# Substitutions in a Nanobody Designed Against UspA

Target, universal stress protein UspA from Haloferacales: MAYDRIVVATEGSPCANRGVERAIDLAAESGATVHAVYVVDQGIGRPGDWDIVVERQEAEGEDALDTVGDMGAEAGVEVEKHLRRGQPAEQIVGFTEGIDADLIVMGTCGRSGFDRFRHAGSTTERVLRRSSVPVLAVPPDEST

Starting nanobody (VHH): EVQLVESGGGLVQAGGSLRLSCVASGITLSTLQSAWYRQPPGNERDWVATIFRSNPIYADSVKGRFTVSRDNAKNTLYLQMNSLEPEDTATYYCWDFASDIWGQGTLVTVSS

Predicted complex (target, then binder):
């Protein structure tokens, strides 16, 4: 099956970068466009320092998306960058449906039980459960 | 305890076939996602194939030669490897998203 539009969700972490690398490899083979998505999670930073936390997340998101753009350019792959706000899994699935994407690629970072269910693993699991589009979850390398 | 146990590896001549199995215990392999990875000698672990629900996804290097499948009744993930090449020599690992664990691996050696 040839891909036309691949969505990759990124957090700017090393674990997320493995998913980005995979998405770019698949896009290079198929001639697909990569749609890099970063979601500012509105449930973080309460209370007292909301504005600062949101601004920091937006800056981190722009940096992460720029990194994906650079990786795409090196591979000859077209990358479109998207900064979204809201619940991460809802935004990833909703964006994917809105552009009729063919595949979602996500890196995973959770290895310990509580951390896996509380944060990064929870978002990936929710996307896997809700998506009607194929999802490729990319685990971290053993060496990490 | 949750375990994944790979088997079916061995020595095979180029052009040959092998079928790898990954049996899960302590968990039920789900419709979410399970995958095969391989680690060539002295190299990093590389992705081979993923099954998401009923949808297989393959690395370019194995597309058309390898088939991933899952038998829920036997709680087992399979990798059918055909037209094997020396470059396929590696230790093959099973990974399951739900448990986020790896098996111990099964060695595949393809001689020319």
């Amino acid at each position: 099956m040839a891909y036309d539009r691949i969505v990759v969700a990124t957090e700017g972490s090393p674990c997320a970068n493995r998913g980005v690398e995979r998405a770019i490899d698949l896009a290079a083979e198929s001639g697909a466009t990569v749609h890099a998505v970063y979601v500012v999670d509105q449930g973080i930073g309460r209370p007292g320092d909301w504005d600062i936390v949101v601004e920091r997340q937006e800056a981190e998101g722009e940096d992460a998306l720029d990194t994906v753009g650079d990786m795409g350019a090196e591979a000859g792959v077209e990358v479109e960058k998207h900064l979204r706000r809201g619940q991460p899994a809802e935004q990833i699935v909703g964006f994917t449906e809105g552009i009729d994407a063919d595949l979602i690629v996500m890196g995973t970072c959770g290895r310990s039980g509580f951390d896996r269910f509380r944060h990064a693993g929870s978002t990936t699991e929710r996307v896997l459960r809700r998506s009607s589009v194929p999802v490729l979850a990319v685990p971290p390398d053993e060496s990490t | 305890e949750v375990q994944l146990v790979e088997s079916g590896g061995g020595l095979v001549q180029a052009g040959g076939s092998l079928r790898l199995s990954c049996v899960a215990s302590g968990i039920t392999l789900s419709t979410l996602q399970s995958a095969w990875y391989r680690q060539p000698p002295g190299n990093e672990r590389d992705w081979v194939a993923t099954i998401f629900r009923s949808n297989p996804i393959y690395a370019d290097s194995v597309k058309g030669r390898f088939t991933v499948s899952r038998d829920n009744a036997k709680n087992t993930l399979y990798l059918q490897m055909n037209s094997l090449e020396p470059e396929d020599t590696a230790t093959y690992y099973c990974w399951d998203f739900a448990s986020d664990i790896w098996g111990q691996g099964t060695l595949v050696t393809v001689s020319s």

The site includes the target's helical residues Leu128 and Arg129 and the largely nonpolar stretch from Pro134 to Pro139. All three of the nanobody's CDR loops reach it, as does its framework. Numbering runs sequentially along each chain, without an antibody scheme.

Every structure and outcome here is computed, and none is measured. Substitutions are always in the binder, and each variant is built on and compared with the baseline, the best design so far.

## Phe97Tyr + Ser99Pro

Q: In CDR3, Phe97 rests against the target's Thr108, Thr124, Glu125, Leu128 and Ala137, while Ser99 grazes Arg116. Is Phe97Tyr + Ser99Pro predicted to bind more strongly than the baseline?

A: No, far more weakly, and no reliable complex emerges. The added hydroxyl may be hard to bury, or proline may distort the loop.

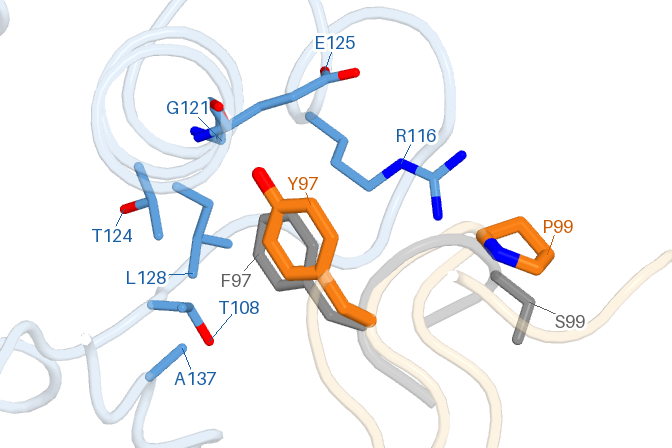
Phe97Tyr + Ser99Pro overlaid on the baseline pose near Arg116 and Leu128, with old side chains gray, new ones orange and target residues blue. Each close-up shows one of several predicted models, with close polar atoms joined by dashes; some don't hold up in repeat predictions, and the text doesn't count them.

## Phe52Ile

Q: Phe52 in CDR2 lies against the target's Leu128, Pro134 and Val135. How would Phe52Ile change the predicted interaction?

A: It would weaken it greatly, leaving the docking uncertain. Isoleucine is also hydrophobic, so the loss probably reflects the missing broad, flat ring.

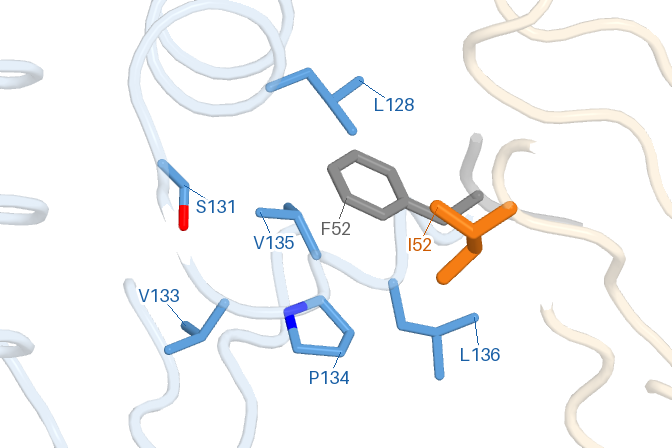
Phe52Ile beside the target's Leu128, Pro134 and Val135.

## Phe52Val + Asp100Tyr

Q: Phe52 covers that same patch, and CDR3's Asp100 brushes the target's Gly110, Arg111 and Arg116. Would Phe52Val + Asp100Tyr be preferred over the baseline?

A: No, the baseline is predicted to bind far better, and the variant cannot be placed reliably. Valine is smaller still than isoleucine, though losing an acid near arginines could also matter.

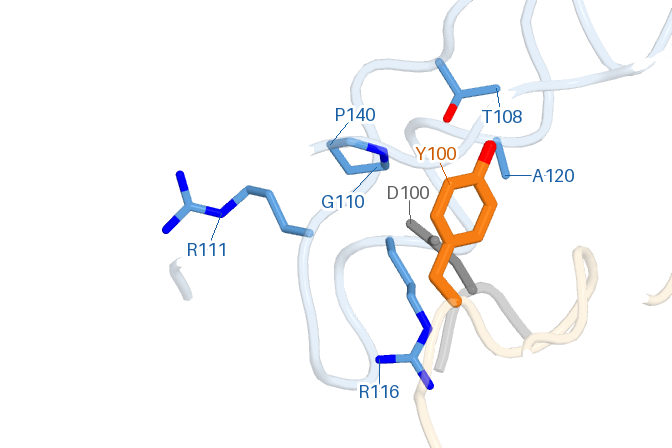
Asp100Tyr near the target's Gly110, Arg111 and Arg116.

## Arg53Tyr + Ser99Trp

Q: Arg53 in CDR2 hydrogen-bonds to the target's backbone at Leu128, Arg129 and Ser131, and Ser99 skims Arg116. Is Arg53Tyr + Ser99Trp a stronger predicted binder?

A: No, much weaker, with no dependable pose. Arginine suits the exposed carbonyls at a helix end, and tyrosine probably cannot reproduce its bonds. The bulky Trp99 may share the blame.

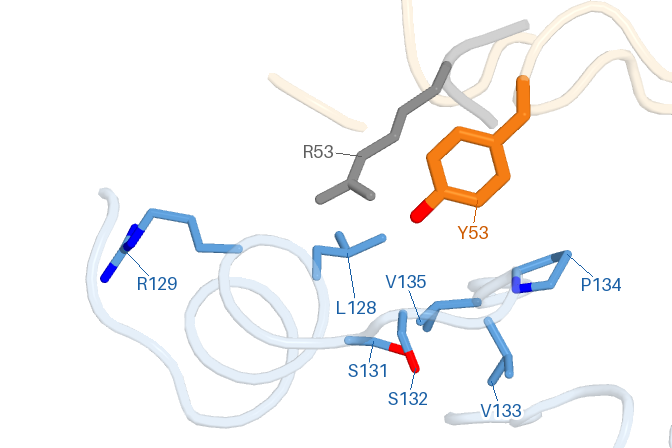
Arg53Tyr beside the target's Leu128, Arg129 and Ser131.

## Trp95Leu + Phe97Trp

Q: Trp95 in CDR3 contacts the target's Ala137 and Pro139, and Phe97 sits between Leu128 and Thr108. What would Trp95Leu + Phe97Trp do to the interaction?

A: It is predicted to weaken it sharply, and the binding mode becomes unclear. Leucine may leave Pro139 poorly covered, or tryptophan may crowd position 97.

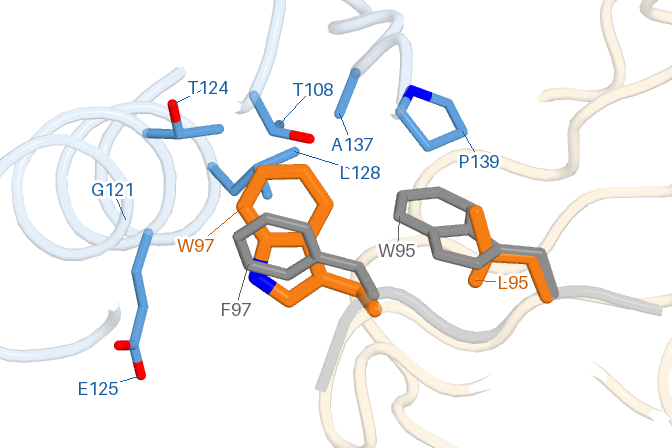
Trp95Leu + Phe97Trp overlaid on the baseline pose near the target's Leu128, Ala137 and Pro139.

## Phe97Arg + Asp100Trp

Q: Phe97's neighbors on the target include Glu125 and Leu128, while Asp100 lightly touches Arg111 and Arg116. Would Phe97Arg + Asp100Trp be favored for engaging the target?

A: No, the prediction strongly favors the baseline and gives the variant no settled pose. Even with Glu125 nearby, a charge may be costly against Leu128, but Trp100's effect cannot be separated out.

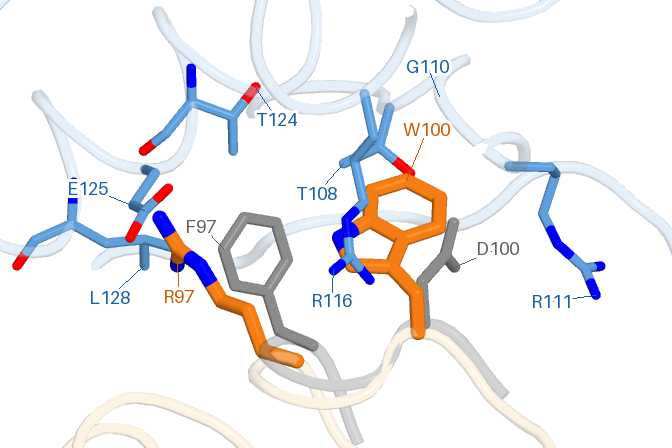
Phe97Arg + Asp100Trp overlaid on the baseline pose near the target's Arg111, Glu125 and Leu128.

## Tyr58Phe

Q: Tyr58 in CDR2 makes no consistent contact with the target. Is Tyr58Phe expected to bind more strongly?

A: No, it is predicted to be weaker, and its placement is uncertain. Target contacts do not explain this, though the hydroxyl might support the nanobody's own structure.

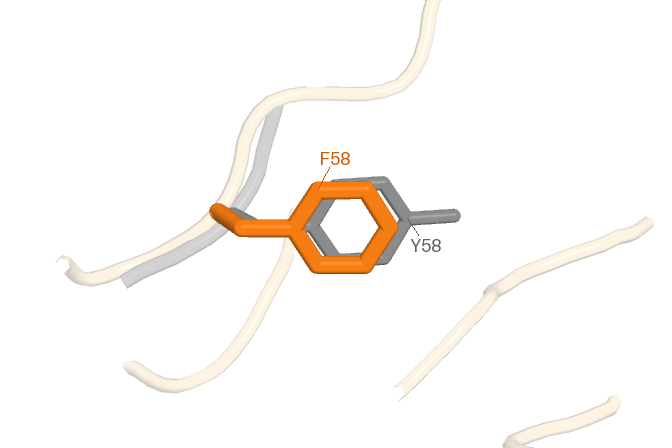
Tyr58Phe, with no target residue close enough to draw.

## Ile57Asn

Q: Ile57 in CDR2 leans on the target's Pro134. How would Ile57Asn affect predicted binding?

A: It would weaken it severely, with no convincing complex. A polar amide is probably a poor partner for proline's nonpolar ring.

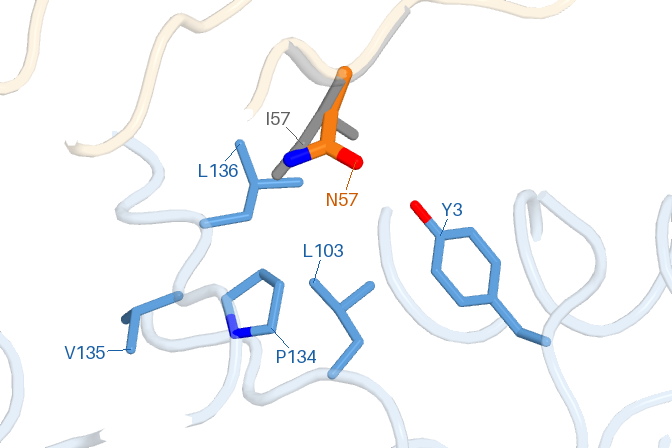
Ile57Asn overlaid on the baseline pose near the target's Pro134 and Leu136.

## Phe52Arg

Q: Phe52 spans the target's Leu128, Pro134 and Val135. Would Phe52Arg be preferred over the baseline?

A: No, the baseline is expected to bind far better, and the variant has no trustworthy pose. Arginine is long, but its flexible, charged side chain seems unable to replace an aromatic ring here.

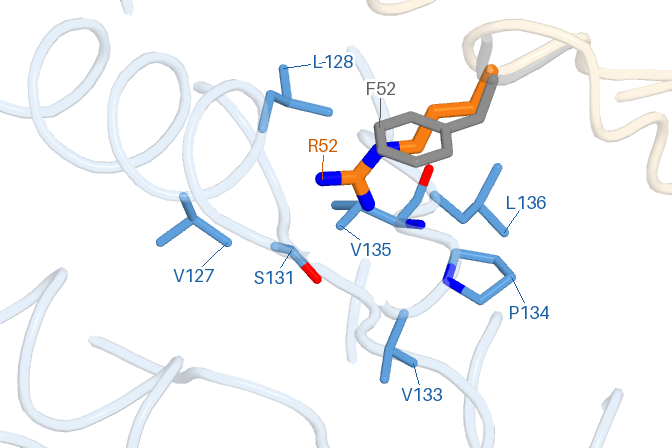
Phe52Arg overlaid on the baseline pose near the target's Leu128, Pro134 and Val135.

## Ile57Val + Ser99Ala

Q: Ile57 meets the target's Pro134, and Ser99 just reaches Arg116. Is Ile57Val + Ser99Ala a stronger predicted binder?

A: No, about equivalent, so the baseline stays. Val57 still meets Pro134, and Ala99 has no steady contact. Keeping position 57 nonpolar appears sufficient, and Ser99's light touch seems dispensable.

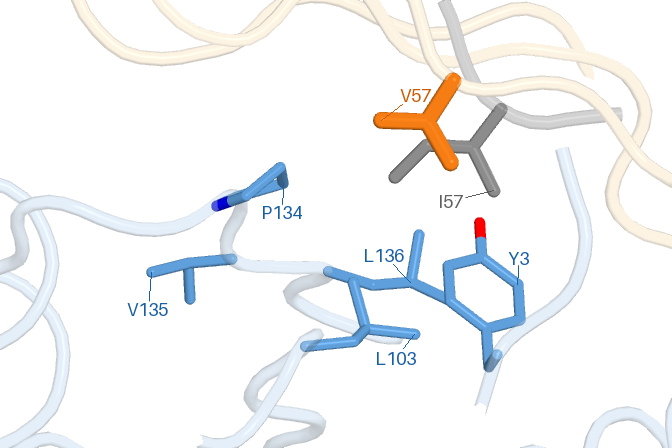
Ile57Val beside the target's Pro134 and Leu136.

## Ile57Leu + Phe97Val

Q: Ile57 contacts the target's Pro134, while Phe97 contacts Thr108, Thr124, Glu125, Leu128 and Ala137. How would Ile57Leu + Phe97Val change the interaction?

A: It is predicted to strengthen it, and both substitutions enter the baseline. Leu57 stays on Pro134, while Val97 keeps only Leu128. Elsewhere, the binder's Gln33 gains contact with Leu128, its Trp95 reaches Thr108, and its Asp46 forms a salt bridge with Arg22. A smaller residue at 97 may let the surfaces settle differently, but neither substitution can be credited alone.

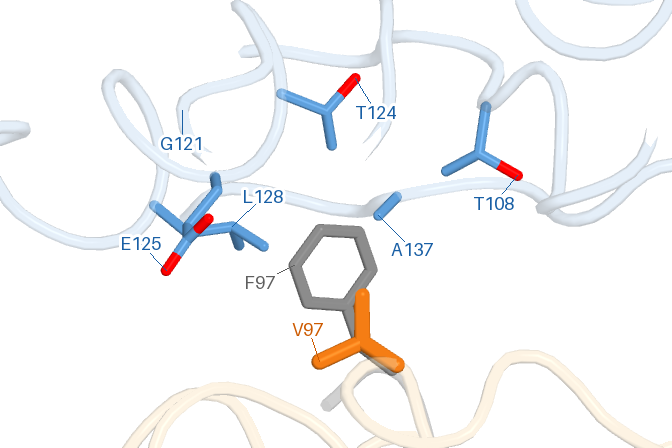
Phe97Val near the target's Thr108, Glu125, Leu128 and Ala137.

## Phe52Trp

Q: Phe52 still lies on the target's Leu128, Pro134 and Val135. Would Phe52Trp be favored over the baseline?

A: Yes, it is predicted to bind better and is carried forward. Trp52 covers Ser131, Val133, Pro134 and Val135 and hydrogen-bonds to Leu128's backbone. Its indole likely supplies the aromatic face that isoleucine, valine and arginine lack, along with an NH donor.

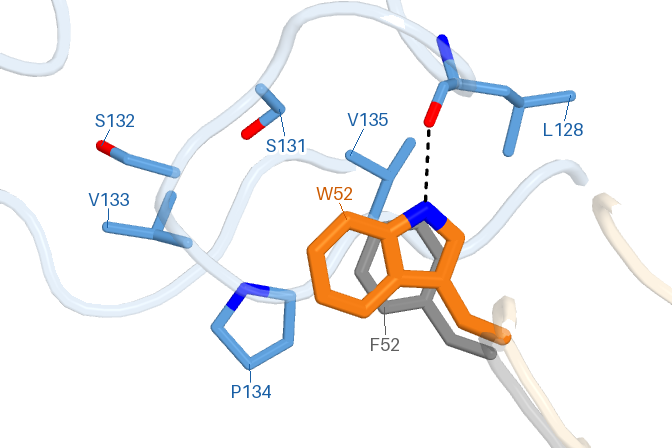
Phe52Trp among the target's Leu128, Ser131, Val133, Pro134 and Val135.

## Gln33Ser + Ala98Asp

Q: Gln33 in CDR1 contacts the target's Leu128 and Ala137 and hydrogen-bonds to the backbone of Val135 and Ala137. CDR3's Ala98 now has no steady contact. Is Gln33Ser + Ala98Asp expected to bind more strongly?

A: Yes, stronger in the prediction, and the pair joins the baseline. Ser33 keeps Leu128 but loses the hydrogen bonds, and Asp98 gains no lasting partner. The contacts do not explain the gain. Serine might relieve crowding, or aspartate might suit the target's nearby arginines.

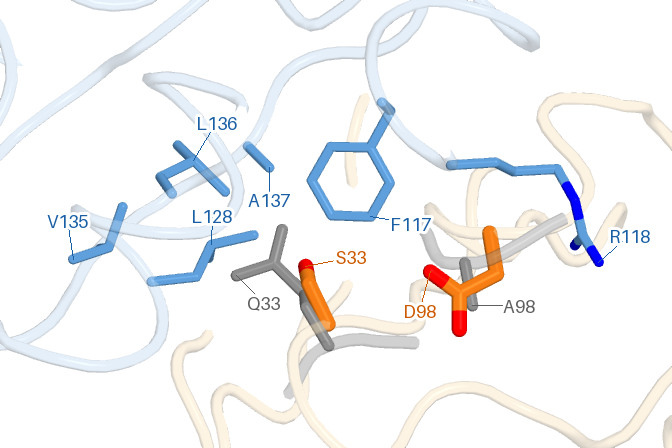
Gln33Ser + Ala98Asp near the target's Arg118, Leu128, Val135 and Ala137.

## Asp100Glu

Q: Asp100 now grazes the target's Thr108, Gly113 and Pro140. How would Asp100Glu change predicted binding?

A: It likely wouldn't change it, and the baseline keeps aspartate. Glu100 brushes Cys109 through Ser112 instead. With the charge preserved, trading one glancing contact for another seems to matter little.

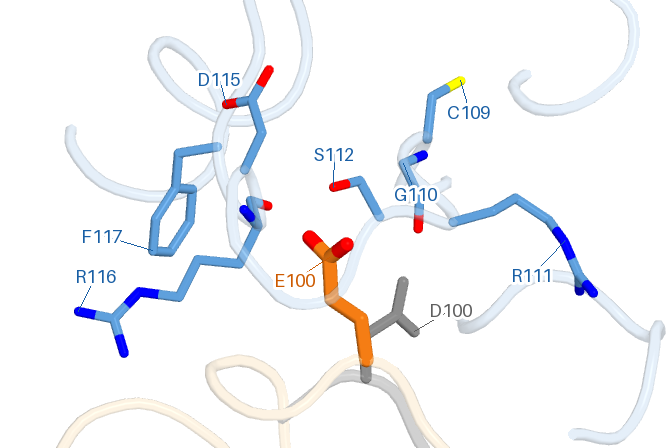
Asp100Glu near the target's Cys109, Gly110, Arg111 and Ser112.

## Ser33Arg

Q: Ser33 sits against the target's Leu128. Would Ser33Arg be preferred over the baseline?

A: No, the baseline is predicted to bind far better, and the variant finds no reliable pose. A site that accepts serine or glutamine may have no place for a longer, charged side chain.

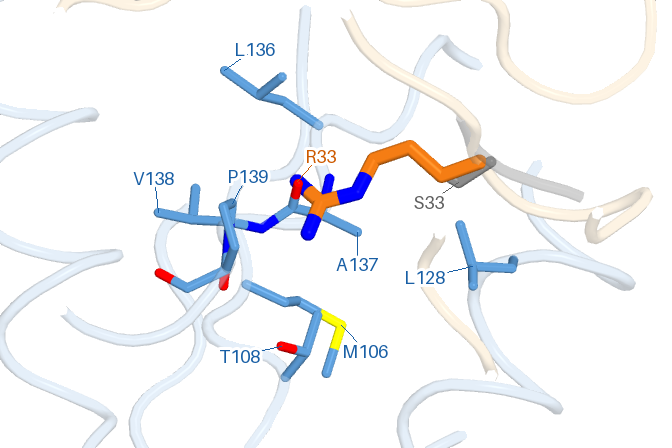
Ser33Arg overlaid on the baseline pose near the target's Leu128, Ala137 and Pro139.

## Ser33Ile + Thr50Met

Q: Ser33 touches the target's Leu128, and CDR2's Thr50 touches Leu136. Is Ser33Ile + Thr50Met a stronger predicted binder?

A: No, far weaker, with the docking unresolved. Branched isoleucine may fit poorly beside the target's backbone, or methionine may crowd Leu136.

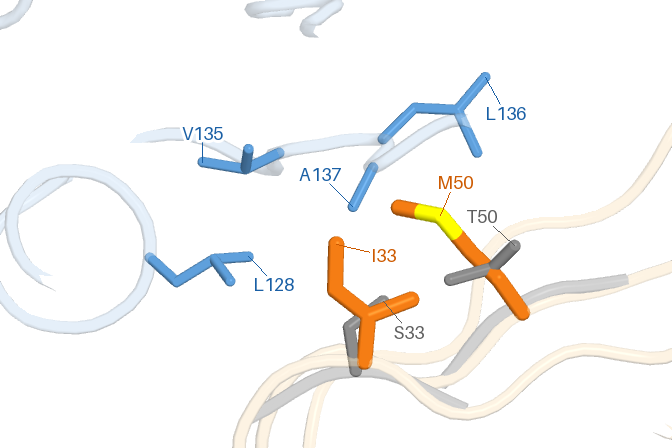
Ser33Ile + Thr50Met overlaid on the baseline pose near the target's Leu128 and Leu136.

## The resulting design

The best design carries Gln33Ser + Phe52Trp + Ile57Leu + Phe97Val + Ala98Asp. It has a confidently modelled interface and is predicted to bind far better than the starting nanobody.

Its sequence: EVQLVESGGGLVQAGGSLRLSCVASGITLSTLSSAWYRQPPGNERDWVATIWRSNPLYADSVKGRFTVSRDNAKNTLYLQMNSLEPEDTATYYCWDVDSDIWGQGTLVTVSS

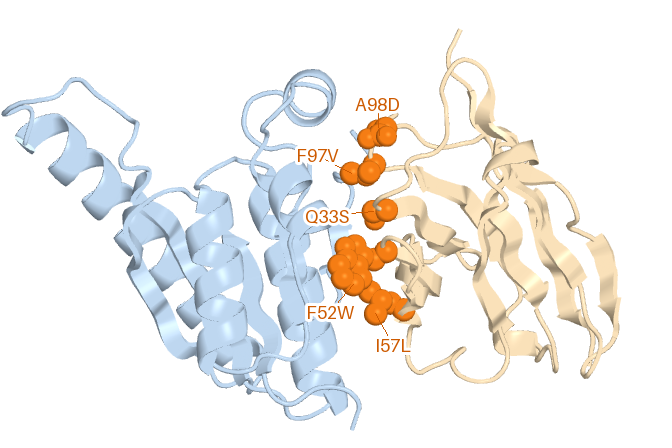
The whole final complex, with the target pale blue, the binder pale orange and side chains that differ from the start as orange spheres.

## What this target wants

The predictions favor close coverage of the target's Leu128 and its Pro134 to Pro139 stretch. The clearest preferences are in the binder's CDR2: an aromatic at 52, best of all tryptophan, and an aliphatic residue at 57. Around Leu128, they favor Leu32 with compact Ser33 and Val97, although those two arrive only in paired substitutions.

The modelled interface also retains the binder's Arg53 on the target's backbone, Trp47 and Thr50 on Leu136, and Tyr37, Trp95 and Trp102 on Pro139. The binder's Arg45 and Asp46 form salt bridges with Glu142 and Arg22. None of these is tested alone, and either acid serves at binder position 100.

The predictions disfavor isoleucine or arginine at 52, asparagine at 57, arginine at 33 and removal of Tyr58's hydroxyl. Paired substitutions also caution, less conclusively, against larger residues at 50, 97, 99 and 100 and against replacing Arg53 or Trp95.